A helical minibinder against a molluscan gamma-glutamylcyclotransferase family protein

The starting design was a 63-residue minibinder that laid two helices and a short tail against a gamma-glutamylcyclotransferase family protein from Mollusca. All structures here were modelled, and every effect on binding is a prediction rather than a measurement.

Target sequence: MTVQLERVFVYGTLKRGQPNHFVLENVTHGLAKFIGDATTALRYPLVVASQYNIPFLLPFEGKGNFISGEVYEVDEKMLKQLDEFELHPDVYKREKISVISNNNSFMSWCYILQRPKPKLLDLKLLDNYNNDNCAEEDKYNGDTEEDTFYPSEVMES

Starting binder sequence: LTFIERMLLMIKEFHAKRLKEYRKLAKKNGESYEGYKKMADRFFKQDEIKVLLLDALREIDDN

The two are predicted to dock like this:
């Protein structure tokens, strides 16, 4: 039996010290091994959009910044769990991108927001996501009932 | 069904499947199901938020 391993570059809430890192640590989701810190070899727009402080990497290659993140080596079970967590392919599309870690370049899977509204480029373009450095009203709060998102505003607009 | 409605149904099914799996794991490991359920609920809440925000974040193709 051959274990198929894939590399995944994470840039948002899945990073060490960020709100959803537990997804990668939970053995019930399969195997995930930290390989190292990395940056994207090309520029991408990274934004935080909404009162939930959710980070989104946008597919406009060549715009924005070289993005800091982390690479993990994962098995098929963990990759399926990440696909469910990121709602691939319906919300994020998993794409192979070039990343650099310890002066080595390689291809790695990355979850990129599919078909974003162009107006998201008007937001601040980050090079690194850290939930702890955001203003309180902008902090990630996806596990609370405090969100002020109004369904009628989204559905009616 | 609308796109949003289909997505909400899908994440509900993911959640139900995950709760079943976690109940089995808690029993197998002799651990409290409460911690596992909390993790599953956290996954579901994250997915739900992403779906509800989707119209605000993406171009909707009406063609």
């Amino acid at each position: 039996m051959t274990v198929q391993l894939e590399r995944v570059f994470v840039y948002g809430t899945l990073k060490r010290g960020q709100p959803n890192h537990f997804v990668l640590e939970n053995v019930t989701h399969g195997l995930a091994k930290f390989i190292g810190d990395a940056t994207t070899a090309l520029r991408y727009p990274l934004v935080v959009a909404s009162q939930y402080n959710i980070p989104f990497l946008l597919p406009f290659e060549g715009k924005g910044n070289f993005i800091s993140g982390e690479v993990y080596e994962v098995d098929e079970k963990m990759l399926k769990q990440l696909d469910e967590f990121e709602l691939h392919p319906d919300v994020y599309k998993r794409e192979k991108i070039s990343v650099i870690s310890n002066n080595n370049s390689f291809m790695s899977w990355c979850y990129i927001l599919q078909r974003p509204k162009p107006k998201l480029l008007d937001l601040k373009l980050l090079d690194n996501y850290n939930n702890d450095n955001c203003a309180e009203e902008d902090k990630y709060n996806g596990d609370t009932e405090e969100d002020t998102f109004y369904p009628s505003e989204v559905m009616e607009s | 069904l609308t796109f949003i409605e289909r997505m909400l149904l899908m994440i509900k099914e993911f959640h139900a499947k995950r709760l079943k799996e976690y109940r089995k794991l808690a029993k197998k490991n002799g651990e409290s199901y409460e911690g596992y359920k909390k993790m599953a609920d956290r996954f579901f809440k994250q997915d739900e938020i992403k779906v509800l925000l989707l119209d605000a974040l993406r171009e909707i193709d009406d063609n």

The binder's second helix made most of the interface. Its Phe43 rested on target Phe22, Val23 and Phe85, its Lys50 formed a salt bridge with target Glu86, and its Leu57 lay against target Phe56 and Leu120. The end of this helix and the tail made backbone hydrogen bonds with target Arg115 and Lys117, while the first helix reached target Thr28, His29, Glu84 and Leu87. Each step made one replacement in the best design so far, called the reference.

Changing binder leucine 57 to valine increased predicted affinity relative to the starting design. Both side chains lay against target Phe56, and the backbone hydrogen bond to target Lys117 survived, but valine met target Leu113 where leucine had met Leu120. Binder Leu53 also picked up target Ile54. The shorter, branched side chain probably fitted this hydrophobic patch more snugly, and the variant became the reference.

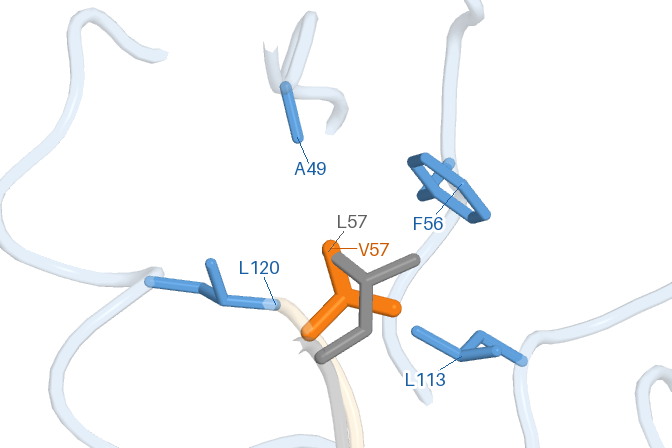
Leucine 57 to valine, with the old side chain gray, the new one orange, and target Ala49, Phe56, Leu113 and Leu120 blue. In every panel, a dashed line is a polar contact in that particular model; the text counts only contacts that most of the models share.

Predicted affinity after binder lysine 45 to threonine was greatly reduced. Lys45, in the second helix, had no consistent partner on the target, and the variant could not be placed reliably, so contacts do not explain the loss. Threonine is a poorer helix former than lysine and may have unsettled the main binding helix.

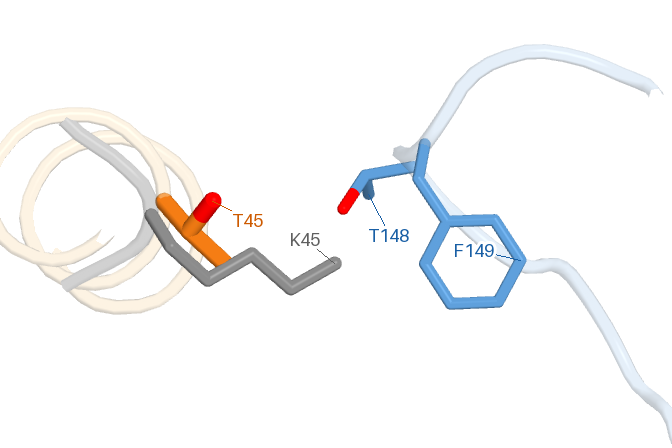
Lysine 45 to threonine, superposed on the earlier design's pose, with target Thr148 and Phe149.

Put simply, valine 51 to arginine was expected to make the binder hold less tightly. Valine had only grazed target Leu87, and arginine found no lasting partner. Binder Lys50 gained contact with target Leu87, while binder Phe43 lost target Glu84. A long, charged side chain seemingly offered nothing at this hydrophobic edge.

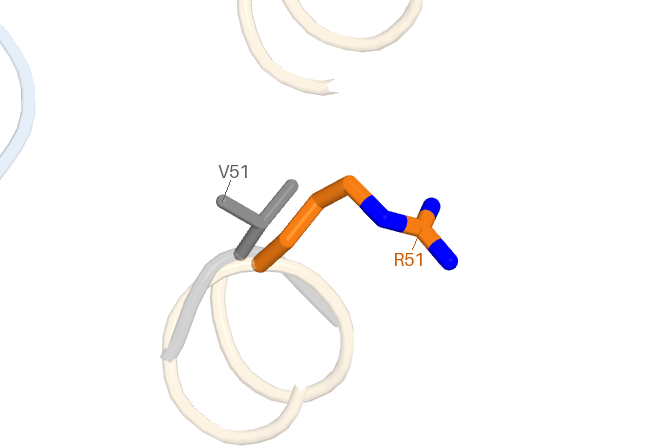
Valine 51 to arginine, with the old binder superposed on the new pose and no target residue near enough to draw.

With binder lysine 50 changed to methionine, computed affinity fell far below that of the reference. The lysine had paired with target Glu86 and donated a hydrogen bond to the backbone of target Phe85. Methionine has similar reach but can do neither, and the variant had no dependable binding arrangement. That suggested the charged tip was an anchor for the second helix.

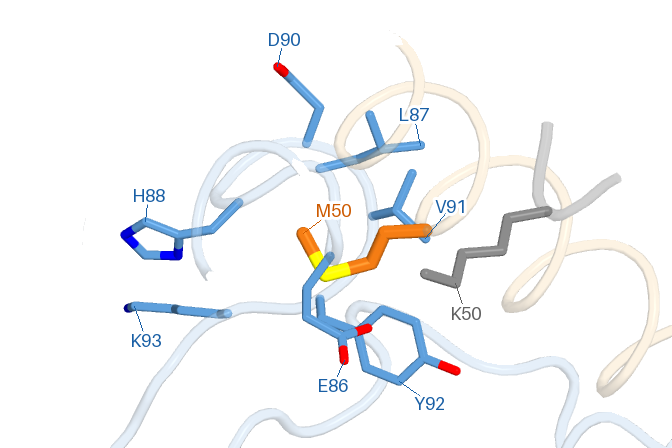
Lysine 50 to methionine, superposed on the earlier design's pose, with target residues including Glu86, Leu87 and Tyr92.

Modelled affinity after binder valine 57 to methionine was reduced. Methionine kept target Phe56 and the backbone bond to target Lys117, but extended toward target Ala49 and Leu120 at the expense of Leu113. Binder Phe3 also came away from target Asp90. The extra reach apparently did not compensate for valine's compact fit.

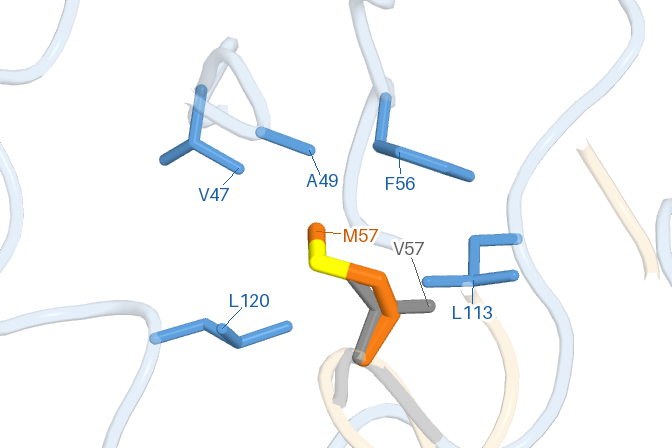
Valine 57 to methionine, with the old binder superposed on the new pose, among target Val47, Ala49, Phe56, Leu113 and Leu120.

In plain terms, valine 57 to alanine was predicted to make the binder stick far less tightly. The backbone bond to target Lys117 remained, but alanine's methyl group reached only target Phe56 and no longer Leu113. Smallness alone was therefore unlikely to be valine's advantage: the site seemed to need enough hydrocarbon to fill it.

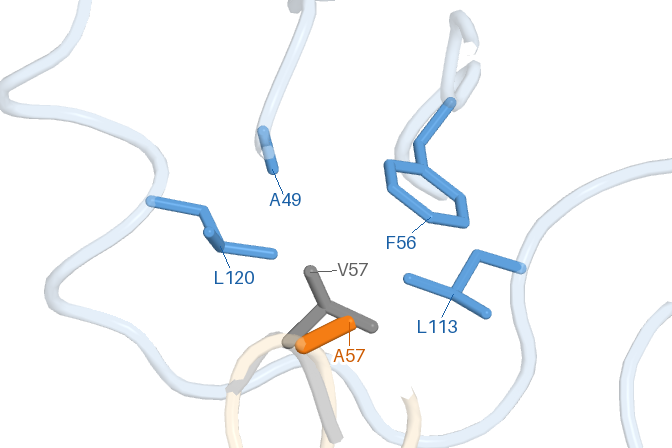
Valine 57 to alanine, with target Ala49, Phe56, Leu113 and Leu120.

Changing binder arginine 58 to methionine raised predicted affinity far above the reference. This tail arginine had hydrogen-bonded to the backbones of target Asp90 and Gln114, but it also sat against the like charge of target Arg115. Methionine instead settled onto target Val91, Leu113 and Gln114. Trading repulsion for nonpolar packing probably outweighed the lost hydrogen bonds. Contacts shifted elsewhere too: binder Leu53 gained target Phe56 and binder Glu59 gained target Pro118, while binder Met7 lost target Leu87. The design carrying Val57 and Met58 became the reference.

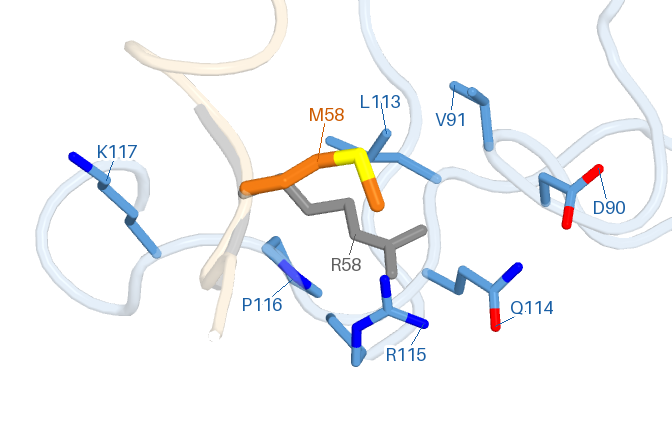
Arginine 58 to methionine, with target Asp90, Val91 and Leu113 through Lys117.

Expected affinity after binder alanine 56 to aspartate was about unchanged. Both residues merely brushed target Lys117, Lys119 and Leu120, and the new carboxylate formed no salt bridge with either lysine. Binder Phe14 lost target Leu87 without evident cost. The position was probably too peripheral for the charge to matter, and alanine stayed.

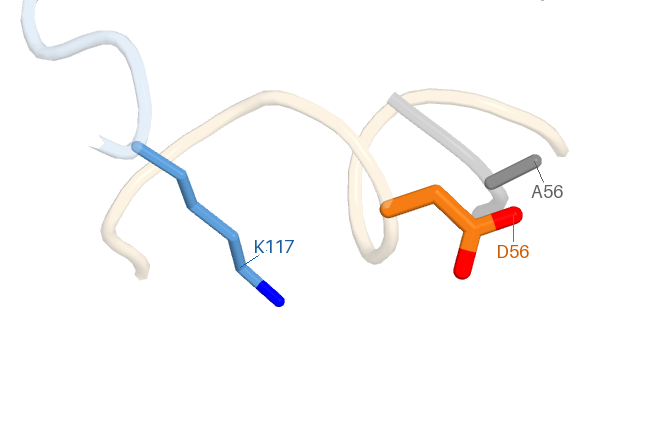
Alanine 56 to aspartate, with target Lys117.

Simply put, methionine 58 to glutamate made the binder's predicted grip much weaker. Glutamate formed a salt bridge with target Arg115 and still touched target Leu113, but gave up target Val91 and Gln114. With both a positive and a negative residue ranking well below methionine, this site appeared to value hydrophobic cover above charge pairing. Removing water from a carboxylate may have cost more than the bridge returned.

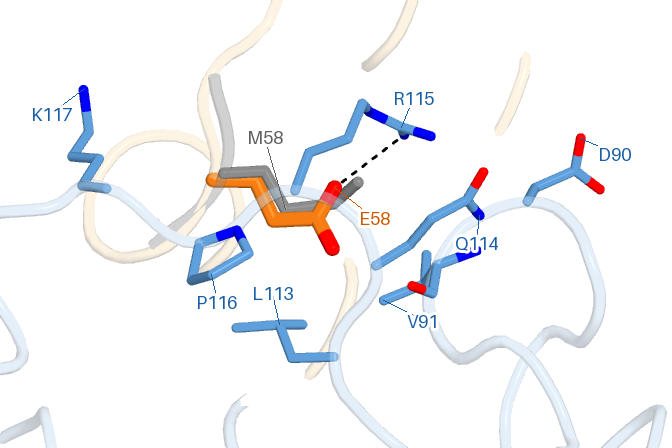
Methionine 58 to glutamate, with the old binder superposed on the new pose, beside target Asp90, Val91 and Leu113 through Lys117.

Binder valine 57 to methionine, now made alongside Met58, decreased computed affinity relative to the reference. In this background valine touched target Phe56, Leu113 and Leu120 together, and methionine again let go of Leu113. A new salt bridge between binder Arg42 and target Asp143 did not make up the difference. The preference for valine thus held with either neighbour.

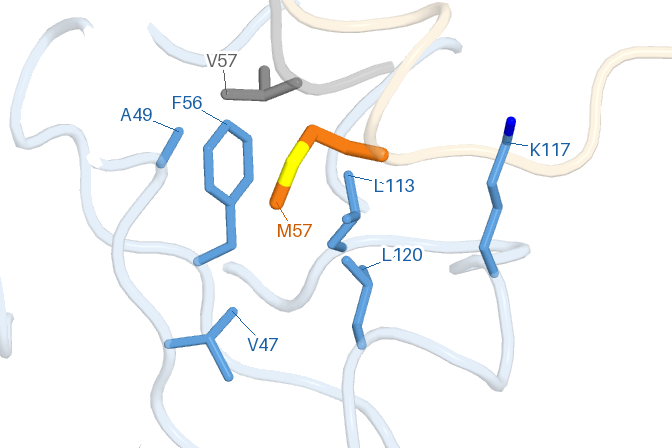
Valine 57 to methionine, with target Val47, Ala49, Phe56, Leu113, Lys117 and Leu120.

Predicted affinity after binder arginine 42 to lysine was essentially the same. Lysine still lay against target Phe22 but lacked arginine's hydrogen bond to the backbone of target Pro19. That bond presumably contributed little, and either long side chain could cover the ring. The reference kept arginine.

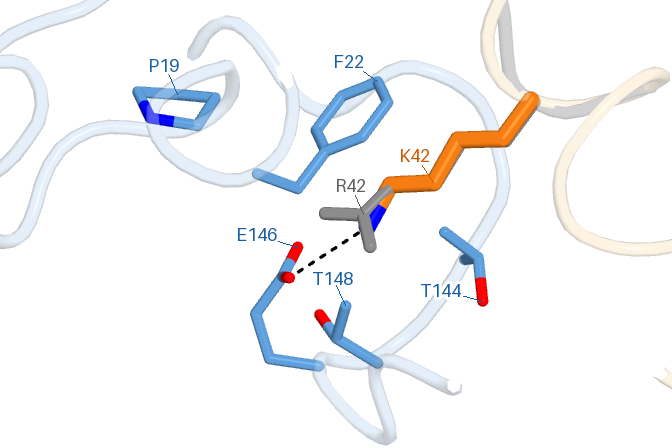
Arginine 42 to lysine, with the old binder superposed on the new pose, near target Pro19, Phe22, Thr144, Glu146 and Thr148.

In short, valine 57 to phenylalanine was expected to loosen the binder's hold. The ring touched target Ala49, Phe56 and Leu120 but missed Leu113, and binder Leu53 lost its own contact with target Phe56, perhaps through crowding. Of the residues tried here, only valine engaged target Leu113, a plausible reason why it outranked both larger and smaller side chains.

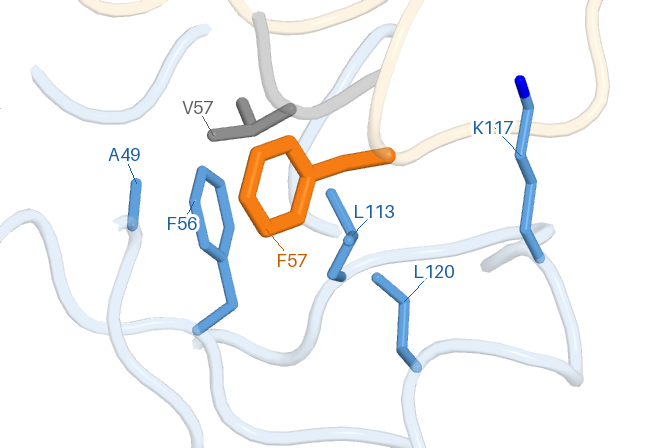
Valine 57 to phenylalanine, with target Ala49, Phe56, Leu113, Lys117 and Leu120.

With binder lysine 17 changed to glutamate, modelled affinity roughly matched the reference. The lysine, on the first helix, had been close to the like charge of target Lys80. Glutamate removed that repulsion but found no steady partner. Solvent may already have screened the two lysines from each other, and the replacement was not carried forward.

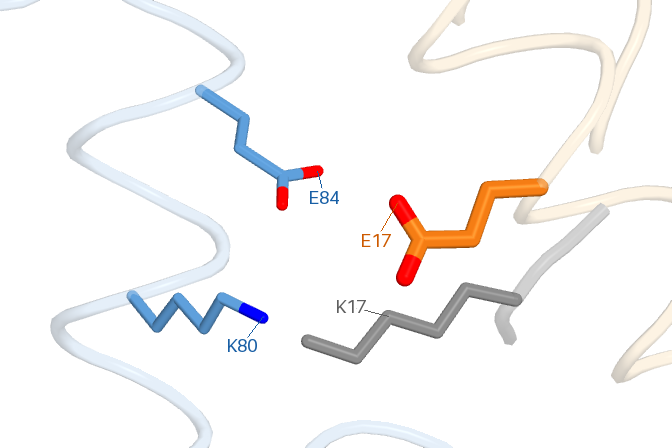
Lysine 17 to glutamate, with target Lys80 and Glu84.

Computed affinity after binder leucine 25 to phenylalanine was lower. Either side chain rested on target Thr28, so the larger ring recruited no further partner. Elsewhere, binder Lys17 gained a salt bridge to target Glu84 and binder Met39 met target Asn26. These contacts do not account for the decline.

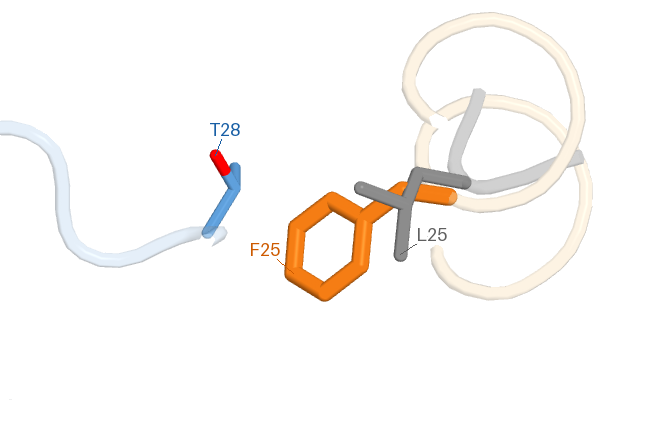
Leucine 25 to phenylalanine, with target Thr28.

Put plainly, arginine 18 to lysine was predicted to leave the binder sticking much as before. In the reference, arginine only skimmed target His29, Gln81 and Glu84, whereas lysine hydrogen-bonded to Gln81. Packing around target Leu87 was also reshuffled, with binder Met10 arriving and binder Ile11 and Phe14 leaving. Gains and losses may have cancelled, and arginine was retained.

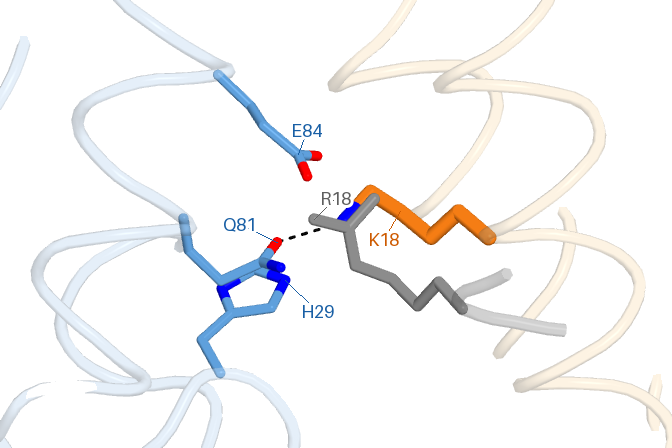
Arginine 18 to lysine, with target His29, Gln81 and Glu84.

Changing binder aspartate 47 to isoleucine increased predicted affinity relative to the reference. The aspartate, midway along the second helix, had made only glancing contact with target Glu84 and Phe85. Isoleucine packed against target Phe85 and Leu87, a nonpolar surface that probably suited it better than a carboxylate, especially with an acidic neighbour. Among other shifts, binder Phe3 gained target Val91 and binder Met7 regained target Leu87, while binder Ile49 lost target Tyr52. This replacement was kept.

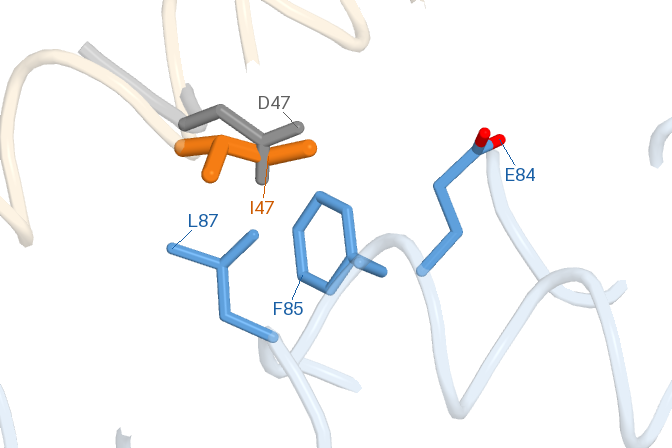
Aspartate 47 to isoleucine, with target Glu84, Phe85 and Leu87.

The best design overall combined leucine 57 to valine, arginine 58 to methionine and aspartate 47 to isoleucine. Its predicted binding was far better than that of the start, and its interface was modelled with confidence.

Final binder sequence: LTFIERMLLMIKEFHAKRLKEYRKLAKKNGESYEGYKKMADRFFKQIEIKVLLLDAVMEIDDN

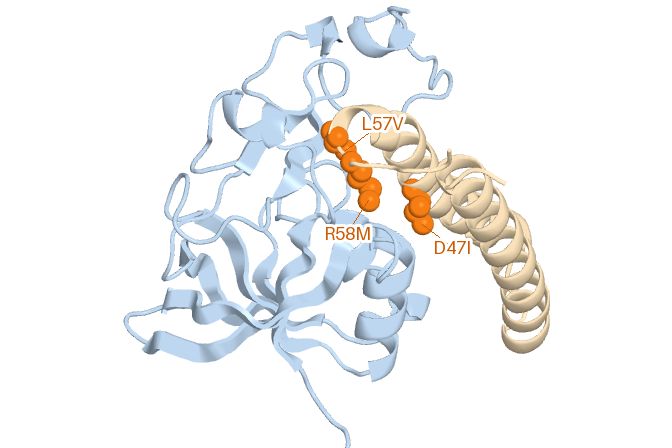
The whole final complex, with the target pale blue, the binder pale orange and the side chains that differ from the start as orange spheres.

For this target, the predictions favored an interface carried by the binder's second helix and tail, with hydrophobic side chains on either side of a charged anchor. That meant isoleucine at binder position 47 against target Phe85 and Leu87, lysine at 50 paired with target Glu86, compact valine at 57 among target Phe56, Leu113 and Leu120, and neutral, flexible methionine at 58 over target Val91 and Leu113. The aromatic packing of binder Phe43 and the backbone hydrogen bonds to target Arg115 and Lys117 were present at both start and finish, though no step tested them directly.

The predictions argued against methionine in place of the binder's Lys50, either charge at 58, anything larger or smaller than valine at 57, and threonine at 45, arginine at 51 or phenylalanine at 25. The charged replacements at binder positions 17, 18, 42 and 56 made little difference. Across the series, fitting nonpolar side chains to the target's hydrophobic patches did more for predicted affinity than adding a salt bridge or hydrogen bond.